# Designing an antibody against ribosomal protein mL49

The surface this antibody covers spans strands, loops and the end of a helix, mixing exposed hydrophobic side chains with positive charges. It belongs to large ribosomal subunit protein mL49 from Tigriopus californicus.

Target: MLPVYIHHNIKSQVMRTKVARVDGDLFALRDDLKKFLFERYQMDFISQVGEVYGKVIFRGDFEQDFKEFLIAKGF

Starting antibody Fv: VH: EVKLEESGGGLVQPGGSMKLSCAASGFNFGFMDADWVRQSPEKGLEWVAEIKTKSYNYAIHYAESVKGRFTVSRDDSKSSVYLQMNSLRAEDTGIYYCSGQYFQYWGQGTLVTVSA VL: QVVLTQSPGIMSASPGEKVTITCSASSSVDEVYWFQQKPGTSPKLWIYSTSNLMSGVPARFRGSGSGTSYSLTISRMEAEDAATYYCQQDDDYPYTFGGGTKLEIK

Predicted complex (target, then binder):
């Protein structure tokens, strides 16, 4: 079960993709995810590290992208 | 580098129609939500419309002030977003911006003037 | 519709002065975004998710707040900070912007 979650704000239809800490440094995870998305989309996506909750949060629907990333990393 | 460029603005009489275009380059356009935002001295920045990506089934939303008169659309193969404006009113006057990815990227704007 | 009320509408500050711009929401929102706009240019996303600076934004900028009360603070005013600042919410359609705060250098 991969720790990738979508939060969908029903009122505004805004989606945020959250990746929970699997192992290691949250900031290193965020940087790897940003690089992965840049290689795919040629865009620098804004992100947030929620240290209290142990998550990296991206605005947008990246659920499938991040599942693929984690599978490739052996998570 | 992400670039957005609006075109199609100009002078139009009340009741008239106009179509704005927004051309995008430097990224994979199919993965960008797109919004139209207008700006005038009287109302400041005002969100107008949004068209989502394929993964959101291209969902569309409009500000109440333009619903029924404006139509937003996109052509992913041309990396473009459009705003068809009908039944134009003086209060629609302003600079129209194309904005992408939840207002992270902005074009330079195109001026629309609705005047008799 | 969530109405965002910014205060003040216009202000001047001397170099080195602390600046605070407020954004009040008519109902609770999860977060706000701040945009900087200079004359003749489009808005730029400046602060996202209340407190996160966009890349290239000087560290003297700070965003804070929750619920209905948010602020943008500049610890020490610089000449290049003169601009109009807008807050924005995406918690509910329609997305709305504040009326703006024009910040001038004295």
């Amino acid at each position: 079960m991969l720790p990738v979650y979508i939060h969908h704000n029903i009122k505004s239809q805004v989606m945020r993709t959250k990746v929970a800490r699997v192992d290691g440094d949250l900031f290193a995870l965020r940087d790897d995810l940003k690089k992965f998305l840049f290689e795919r989309y040629q865009m620098d996506f804004i992100s947030q590290v929620g240290e209290v909750y142990g998550k990296v949060i991206f605005r947008g629907d990246f659920e499938q992208d991040f599942k693929e990333f984690l599978i490739a990393k052996g998570f | 580098e992400v670039k957005l460029e609006e075109s199609g603005g100009g002078l139009v009489q009340p009741g008239g129609s106009m179509k704005l275009s927004c051309a995008a380059s430097g990224f994979n356009f199919g993965f960008m939500d797109a919004d139209w935002v207008r700006q005038s001295p009287e109302k400041g920045l005002e969100w107008v419309a949004e068209i989502k990506t394929k993964s959101y089934n291209y969902a569309i939303h409009y500000a109440e002030s333009v619903k029924g008169r404006f139509t937003v659309s996109r052509d992913d193969s041309k990396s473009s977003v459009y705003l068809q404006m009908n039944s134009l009113r003086a209060e629609d006057t302003g600079i129209y911006y194309c904005s992408g990815q939840y207002f992270q990227y902005w074009g330079q704007g195109t001026l629309v003037t609705v005047s008799a | 519709q969530v109405v965002l009320t910014q205060s003040p509408g216009i202000m001047s500050a001397s170099p080195g002065e602390k600046v605070t711009i407020t954004c009040s929401a008519s109902s609770s929102v999860d977060e706000v975004y701040w945009f900087q706009q200079k004359p003749g240019t489009s808005p730029k996303l400046w602060i996202y998710s209340t407190s996160n600076l966009m890349s290239g934004v000087p560290a003297r900028f700070r965003g804070s707040g929750s619920g209905t009360s948010y602020s943008l603070t500049i610890s020490r005013m610089e000449a290049e900070d003169a601009a109009t600042y807008y807050c924005q919410q995406d918690d509910d359609y329609p997305y709305t912007f504040g009326g703006g705060t024009k910040l001038e250098i004295k």

Every structure here is a computed model, and every binding outcome a prediction rather than a measurement. Each round makes substitutions in the template, the best design so far. Numbering is sequential along each chain. Antibody residues are labelled heavy-chain or light-chain, and unlabelled residues are the target's.

1. Q: Heavy-chain Tyr56 packs on Met15 and Asp61, and light-chain Tyr95 hydrogen-bonds to Ser12's backbone. Does heavy-chain p.Tyr56Lys + light-chain p.Tyr95Trp raise predicted binding? A: It does, and this becomes the template. The lysine makes no lasting contact, while the tryptophan rests on Ser12. Its broader ring may help, though neither substitution is tested alone.

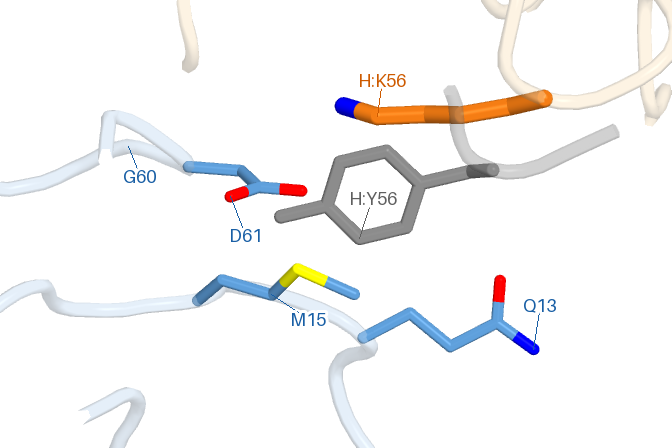
Heavy-chain p.Tyr56Lys near Met15 and Asp61, with the old side chain gray, the new orange and target residues blue. The close-ups each come from a single predicted structure, whose polar contacts are dashed; a bond that most other predictions lack is treated as absent in the text.

2. Q: Heavy-chain Gly26 grazes Gln42, heavy-chain Phe27 packs on Gln42 and Met43, and light-chain Glu31 and Tyr33 both bond to Arg16. True or false: heavy-chain p.Gly26Ala+p.Phe27Asn + light-chain p.Glu31Asp+p.Tyr33His weakens predicted binding. A: True. Both heavy-chain positions lose contact, and the shorter light-chain side chains only brush Arg16 and Arg59, suggesting that reach matters.

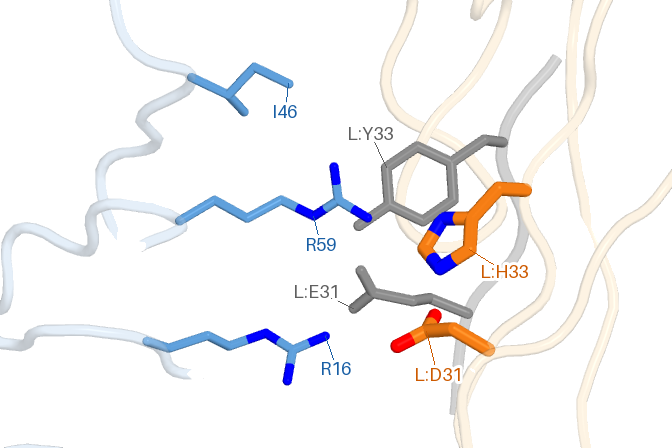
Light-chain p.Glu31Asp+p.Tyr33His near Arg16 and Arg59.

3. Q: Light-chain Ser49 skims Gln48, and the backbone of light-chain Asp90 bonds to Ser12. Would light-chain p.Ser49Arg+p.Asp90Glu outcompete the template? A: No, it is predicted to lose. The glutamate forms salt bridges with Arg16 and Arg59, and the new arginine bonds to Gln48. But that arginine also sits near Arg16, where repulsion may outweigh the gains.

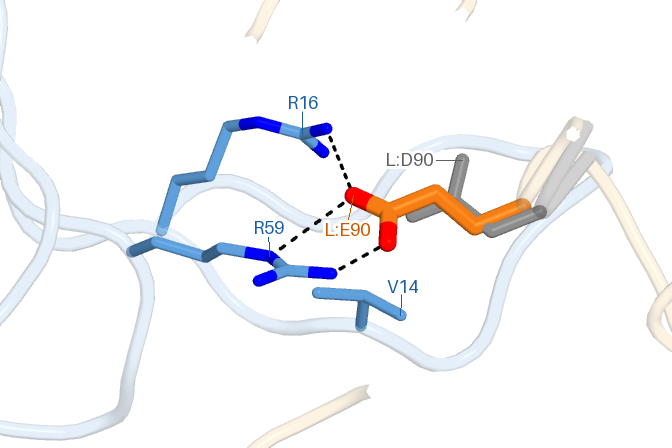
Light-chain p.Asp90Glu near Val14, Arg16 and Arg59.

4. Q: Heavy-chain Phe31 packs on Tyr41, and heavy-chain Gln101 on Met43 and Phe45. Heavy-chain Lys56 is free, and light-chain Leu is not yet at position 93, where tyrosine grazes Lys11. With heavy-chain p.Phe31His+p.Lys56Tyr+p.Gln101Glu + light-chain p.Tyr93Leu, would the complex be more or less stable? A: More stable in the model, so all four are kept. The histidine touches Tyr41, Phe45 and Phe62 and bonds to Asp61's backbone. The restored tyrosine covers Val14 and Met15, the glutamate keeps its predecessor's contacts, and the leucine meets Gln13. Wider packing plausibly explains the gain.

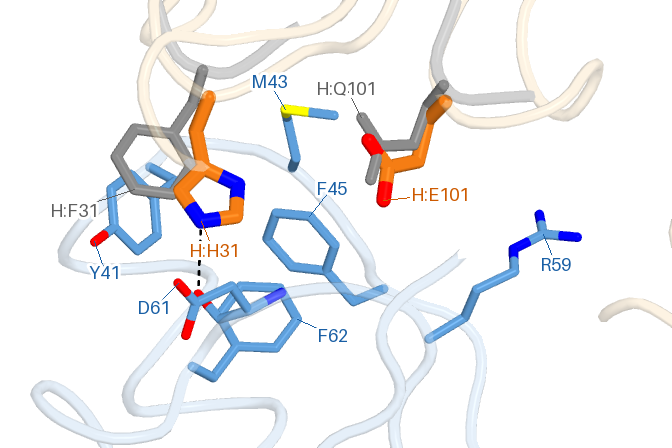
Heavy-chain p.Phe31His+p.Gln101Glu near Tyr41, Met43, Phe45 and Phe62.

5. Q: Heavy-chain Glu101 bonds through its backbone to Arg59. Light-chain Tyr48 and Met54 cover Ile46, the tyrosine also bonding to Ser47's backbone, and light-chain Asn52 brushes Gln48. Does heavy-chain p.Glu101Ile + light-chain p.Tyr48His+p.Asn52Ser+p.Met54Leu raise predicted binding? A: No, it lowers it sharply. The isoleucine still packs on Met43 and Phe45, but both hydrogen bonds disappear and the leucine scarcely reaches Ile46. These losses probably add up.

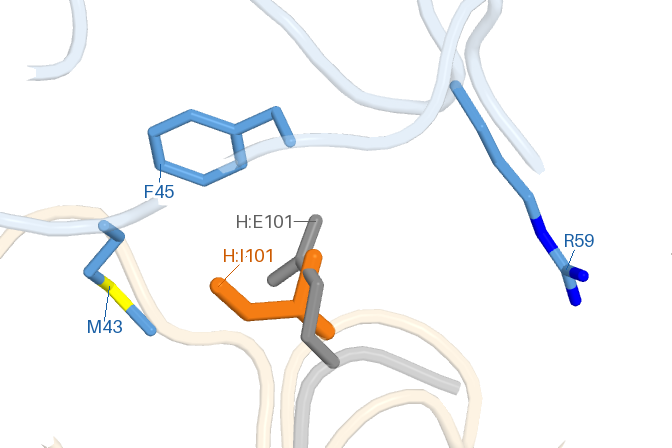
Heavy-chain p.Glu101Ile near Met43, Phe45 and Arg59.

6. Q: Heavy-chain His31 contacts Tyr41, Phe45 and Phe62, while heavy-chain Tyr56 covers Val14 and Met15. True or false: heavy-chain p.His31Asn+p.Tyr56Asn weakens predicted binding. A: True. The first asparagine keeps only Tyr41, and the second hardly meets Met15. Small amides seem poor replacements for rings on these hydrophobic patches.

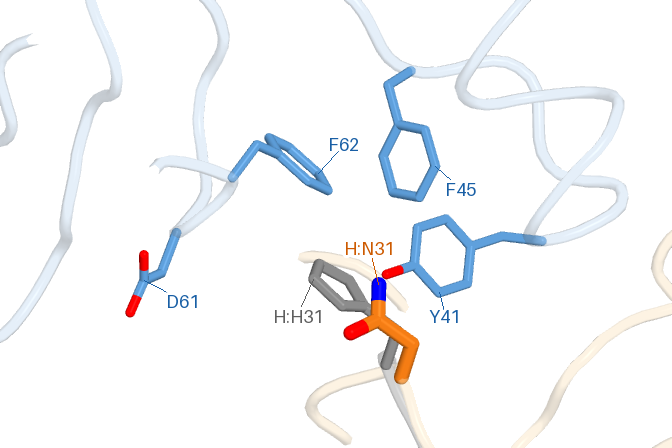
Heavy-chain p.His31Asn near Tyr41, Phe45 and Phe62.

7. Q: Heavy-chain Asn28 packs on Tyr41 and shares a backbone hydrogen bond with it, and heavy-chain Ser55 bonds to Asp61. Would heavy-chain p.Asn28Ala+p.Ser55Asn outcompete the template? A: Plausibly yes, and the predicted winner takes over. Alanine preserves both Tyr41 contacts, while the asparagine lets go of Asp61. Light-chain backbone bonds to Asn9 and Ser12 appear, but the local contacts do not explain the improvement.

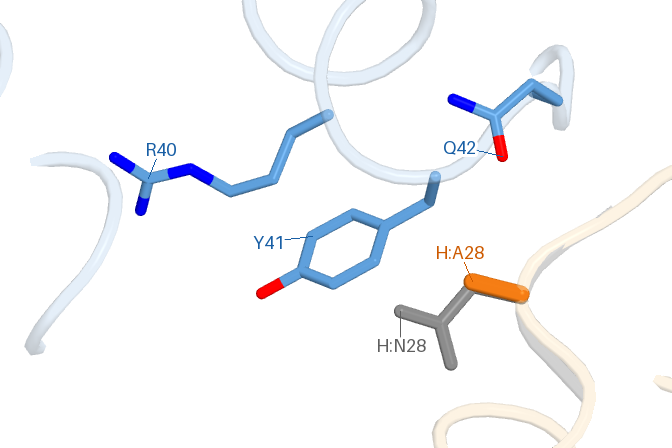
Heavy-chain p.Asn28Ala near Tyr41 and Gln42.

8. Q: Heavy-chain Phe27 lies on Gln42 and Met43, and heavy-chain Asp33 has no steady partner. Would heavy-chain p.Phe27Val+p.Asp33Tyr make the complex more or less stable? A: Less stable, the model says. Valine packs on Met43 alone, and the tyrosine merely skims Asp61. Losing the phenyl ring is a likely cost.

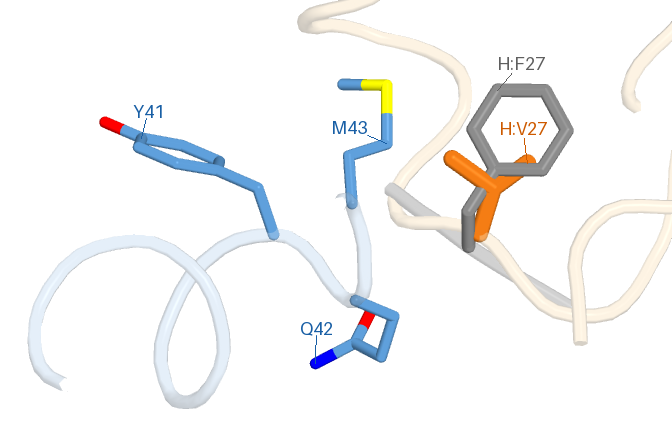
Heavy-chain p.Phe27Val near Gln42 and Met43.

9. Q: Heavy-chain Phe27 still spans Gln42 and Met43, and heavy-chain Asn55 is free. Does heavy-chain p.Phe27Val+p.Asn55Ala raise predicted binding? A: No, it falls steeply. Valine again keeps only Met43, alanine touches nothing, and the light-chain bonds to Asn9 and Ser12 vanish. Both valine variants lose, though contacts leave the size of this drop unclear.

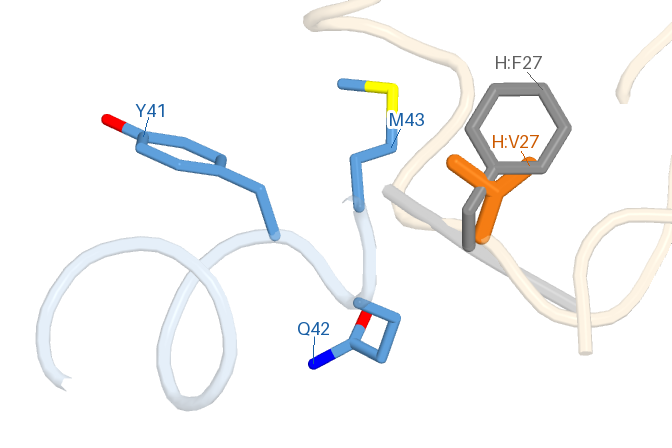
Heavy-chain p.Phe27Val beside Tyr41, Gln42 and Met43.

10. Q: Heavy-chain Tyr102 packs on Val14 and Arg59, and light-chain Glu31 forms a salt bridge with Arg16. True or false: heavy-chain p.Tyr102Trp + light-chain p.Glu31Asn weakens predicted binding. A: True, by a wide margin. Tryptophan loses Val14 and a backbone bond to Arg59, and the neutral asparagine abandons Arg16. Excess bulk and lost charge may both hurt.

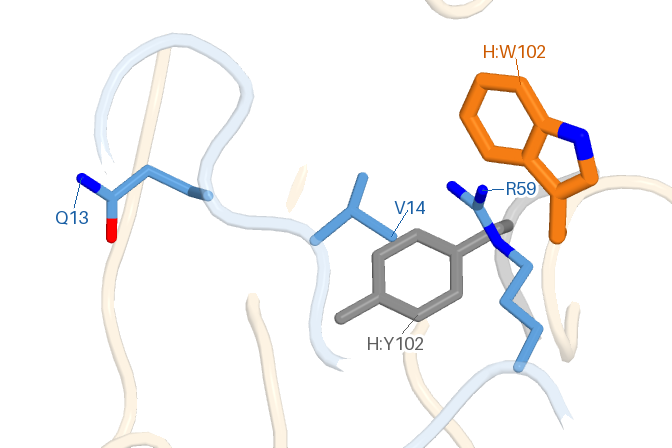
Heavy-chain p.Tyr102Trp near Val14 and Arg59.

11. Q: Heavy-chain His31 touches the aromatic cluster, and heavy-chain Lys52 bonds to Gln13's backbone. Light-chain Asp91 bonds to Asn9, and light-chain Asp92 lies against Lys11. Would heavy-chain p.His31Val+p.Lys52Leu + light-chain p.Asp91Tyr+p.Asp92Trp outcompete the template? A: No, it is expected to lose heavily. Valine misses Phe62, leucine loses Gln13, and the tyrosine only brushes Asn9 and Ser12. Tryptophan still meets Lys11, but this polar loop probably prefers polar partners.

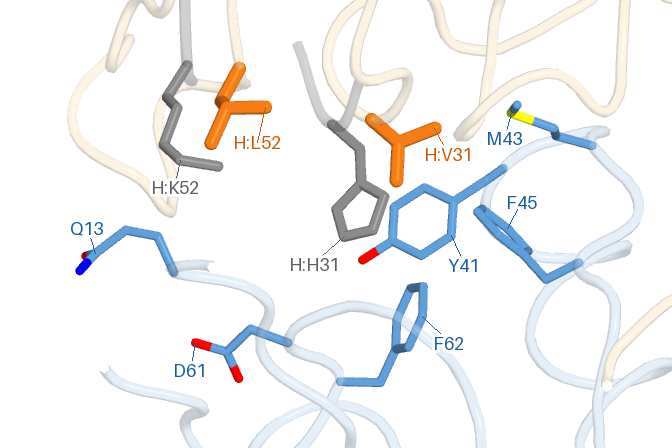
Heavy-chain p.His31Val+p.Lys52Leu near Gln13, Tyr41, Phe45 and Phe62.

12. Q: Heavy-chain Phe27 and Tyr105 both pack on Met43, and the tyrosine bonds to Asp44's backbone. Would heavy-chain p.Phe27Leu+p.Tyr105Arg make the complex more or less stable? A: Far less stable by prediction, with no reliable binding arrangement to inspect. Removing both rings may leave Met43 poorly covered.

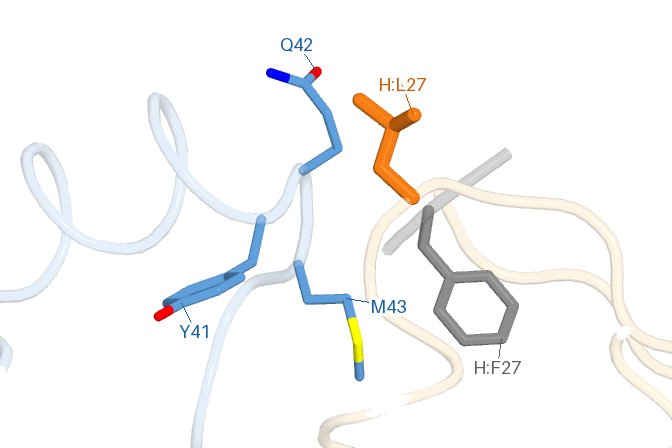
Heavy-chain p.Phe27Leu with Gln42 and Met43.

13. Q: Heavy-chain Glu101 spans Met43 and Phe45, and light-chain Asp92 meets Lys11. Does heavy-chain p.Glu101Asp + light-chain p.Asp92Pro raise predicted binding? A: No, it lowers it. Aspartate keeps the charge but seems too short for Phe45. Proline still touches Lys11, without a complementary charge.

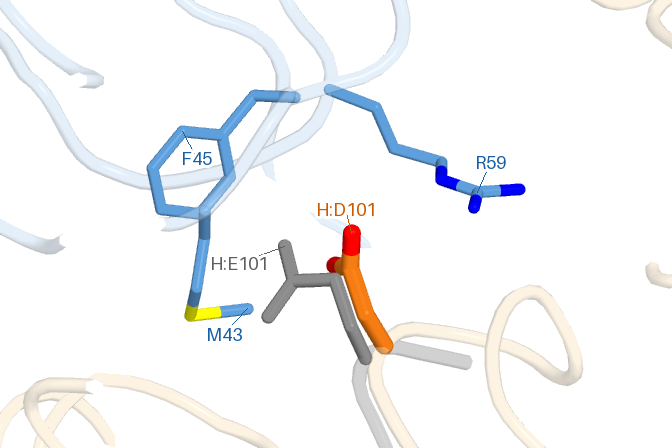
Heavy-chain p.Glu101Asp near Met43 and Phe45.

14. Q: Heavy-chain His31 and Glu101 share Phe45, heavy-chain Tyr102 covers Val14 and Arg59, and light-chain Asp92 meets Lys11. True or false: heavy-chain p.His31Asn+p.Glu101Asn+p.Tyr102Ser + light-chain p.Asp92Gly weakens predicted binding. A: True, severely. Both asparagines miss Phe45, serine retains only a backbone bond to Arg59, and glycine barely reaches Lys11. Shrinking these side chains probably hollows out the interface.

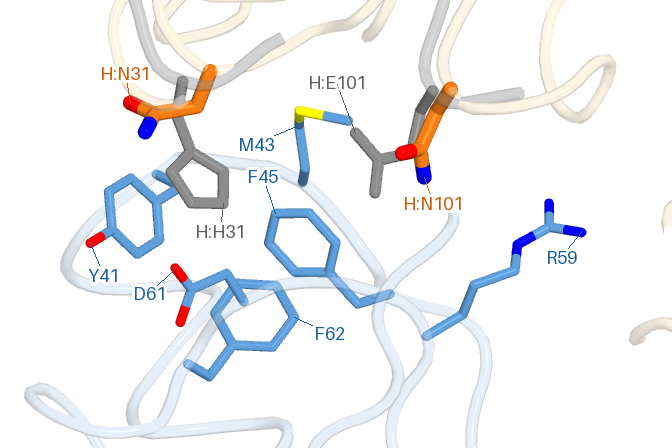
Heavy-chain p.His31Asn+p.Glu101Asn near Met43, Phe45 and Phe62.

15. Q: Neither heavy-chain Asp33 nor Phe103 contacts the target steadily. Would heavy-chain p.Asp33Tyr+p.Phe103Leu outcompete the template? A: Yes, the model favors it, making it the new template. The leucine stays out of contact, but the tyrosine now packs on Met15, as does heavy-chain Lys52. Burying that methionine may help. The same tyrosine misses it in round 8, so its value seems to depend on context.

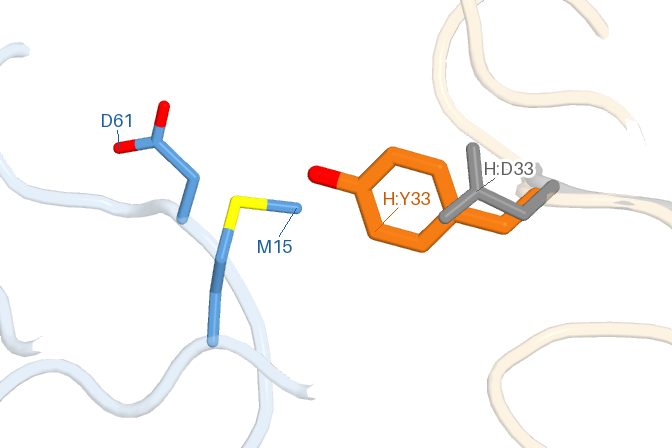
Heavy-chain p.Asp33Tyr near Met15 and Asp61.

16. Q: Heavy-chain Phe27 covers Gln42 and Met43, and light-chain Tyr48 covers Ile46 and Ser47. Would heavy-chain p.Phe27Tyr + light-chain p.Tyr48Arg make the complex more or less stable? A: Much less stable in the prediction, which yields no trustworthy pose. A charge beside hydrophobic Ile46 is a plausible cause, though the added heavy-chain hydroxyl could contribute.

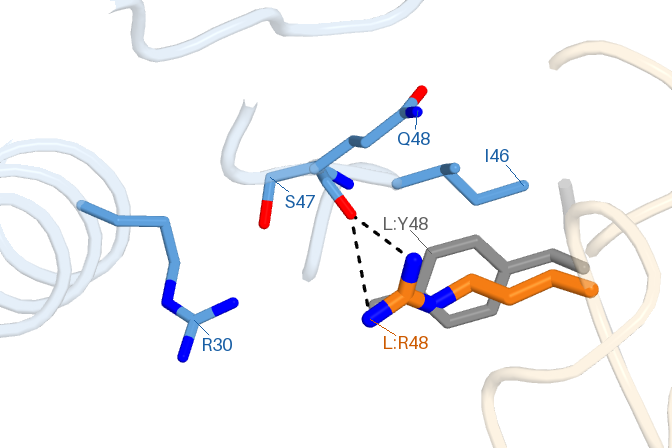
Light-chain p.Tyr48Arg with Ile46, Ser47 and Gln48.

17. Q: Heavy-chain Ala28 holds Tyr41, and heavy-chain Glu101 contacts Met43, Phe45 and Arg59. Does heavy-chain p.Ala28Asn+p.Glu101Gln raise predicted binding? A: No, it is about flat, and the template stays. Asparagine keeps the Tyr41 contacts, and glutamine keeps Met43 and Phe45 while losing the Arg59 bond. Length seems to matter more than charge at heavy-chain position 101.

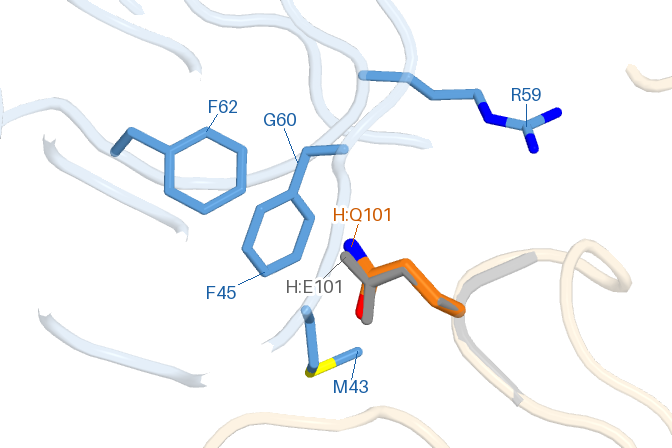
Heavy-chain p.Glu101Gln near Met43, Phe45 and Arg59.

The best design comes from round 15, with a confidently modelled interface and far better predicted binding than the start. It carries heavy-chain p.Asn28Ala+p.Phe31His+p.Asp33Tyr+p.Ser55Asn+p.Gln101Glu+p.Phe103Leu and light-chain p.Tyr93Leu+p.Tyr95Trp.

Final sequence: VH: EVKLEESGGGLVQPGGSMKLSCAASGFAFGHMYADWVRQSPEKGLEWVAEIKTKNYNYAIHYAESVKGRFTVSRDDSKSSVYLQMNSLRAEDTGIYYCSGEYLQYWGQGTLVTVSA VL: QVVLTQSPGIMSASPGEKVTITCSASSSVDEVYWFQQKPGTSPKLWIYSTSNLMSGVPARFRGSGSGTSYSLTISRMEAEDAATYYCQQDDDLPWTFGGGTKLEIK

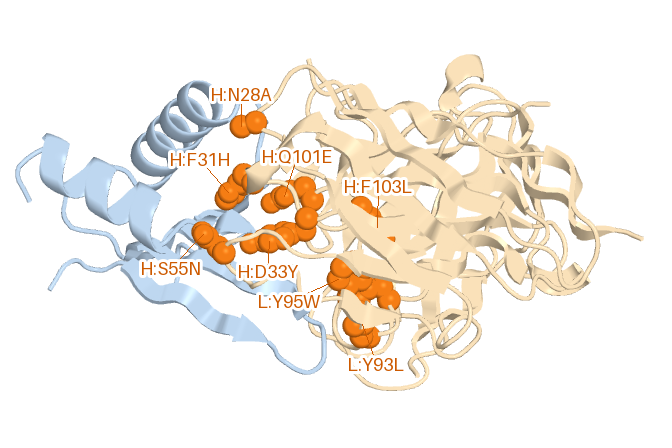
The final complex, with the target pale blue, the antibody pale orange and side chains differing from the start as orange spheres.

Because substitutions come in groups, each single preference is an inference. The predictions favor rings over the hydrophobic patches: heavy-chain Phe27 and Tyr105 on Met43, heavy-chain His31 against Tyr41, Phe45 and Phe62, heavy-chain Tyr33 and Tyr56 on Met15, and light-chain Tyr48 on Ile46. Heavy-chain position 102 suits tyrosine against Val14 and Arg59, and heavy-chain position 101 suits glutamate or glutamine, long enough to reach Phe45.

They also favor acids facing the positive charges, with light-chain Glu31 and Asp90 at Arg16 and light-chain Asp92 at Lys11. Hydrogen bonds from light-chain Tyr33 to Arg16 and heavy-chain Lys52 to Gln13 support them. They disfavor shortening these contact residues, replacing interface tyrosines with arginine, and placing positive charge near Arg16.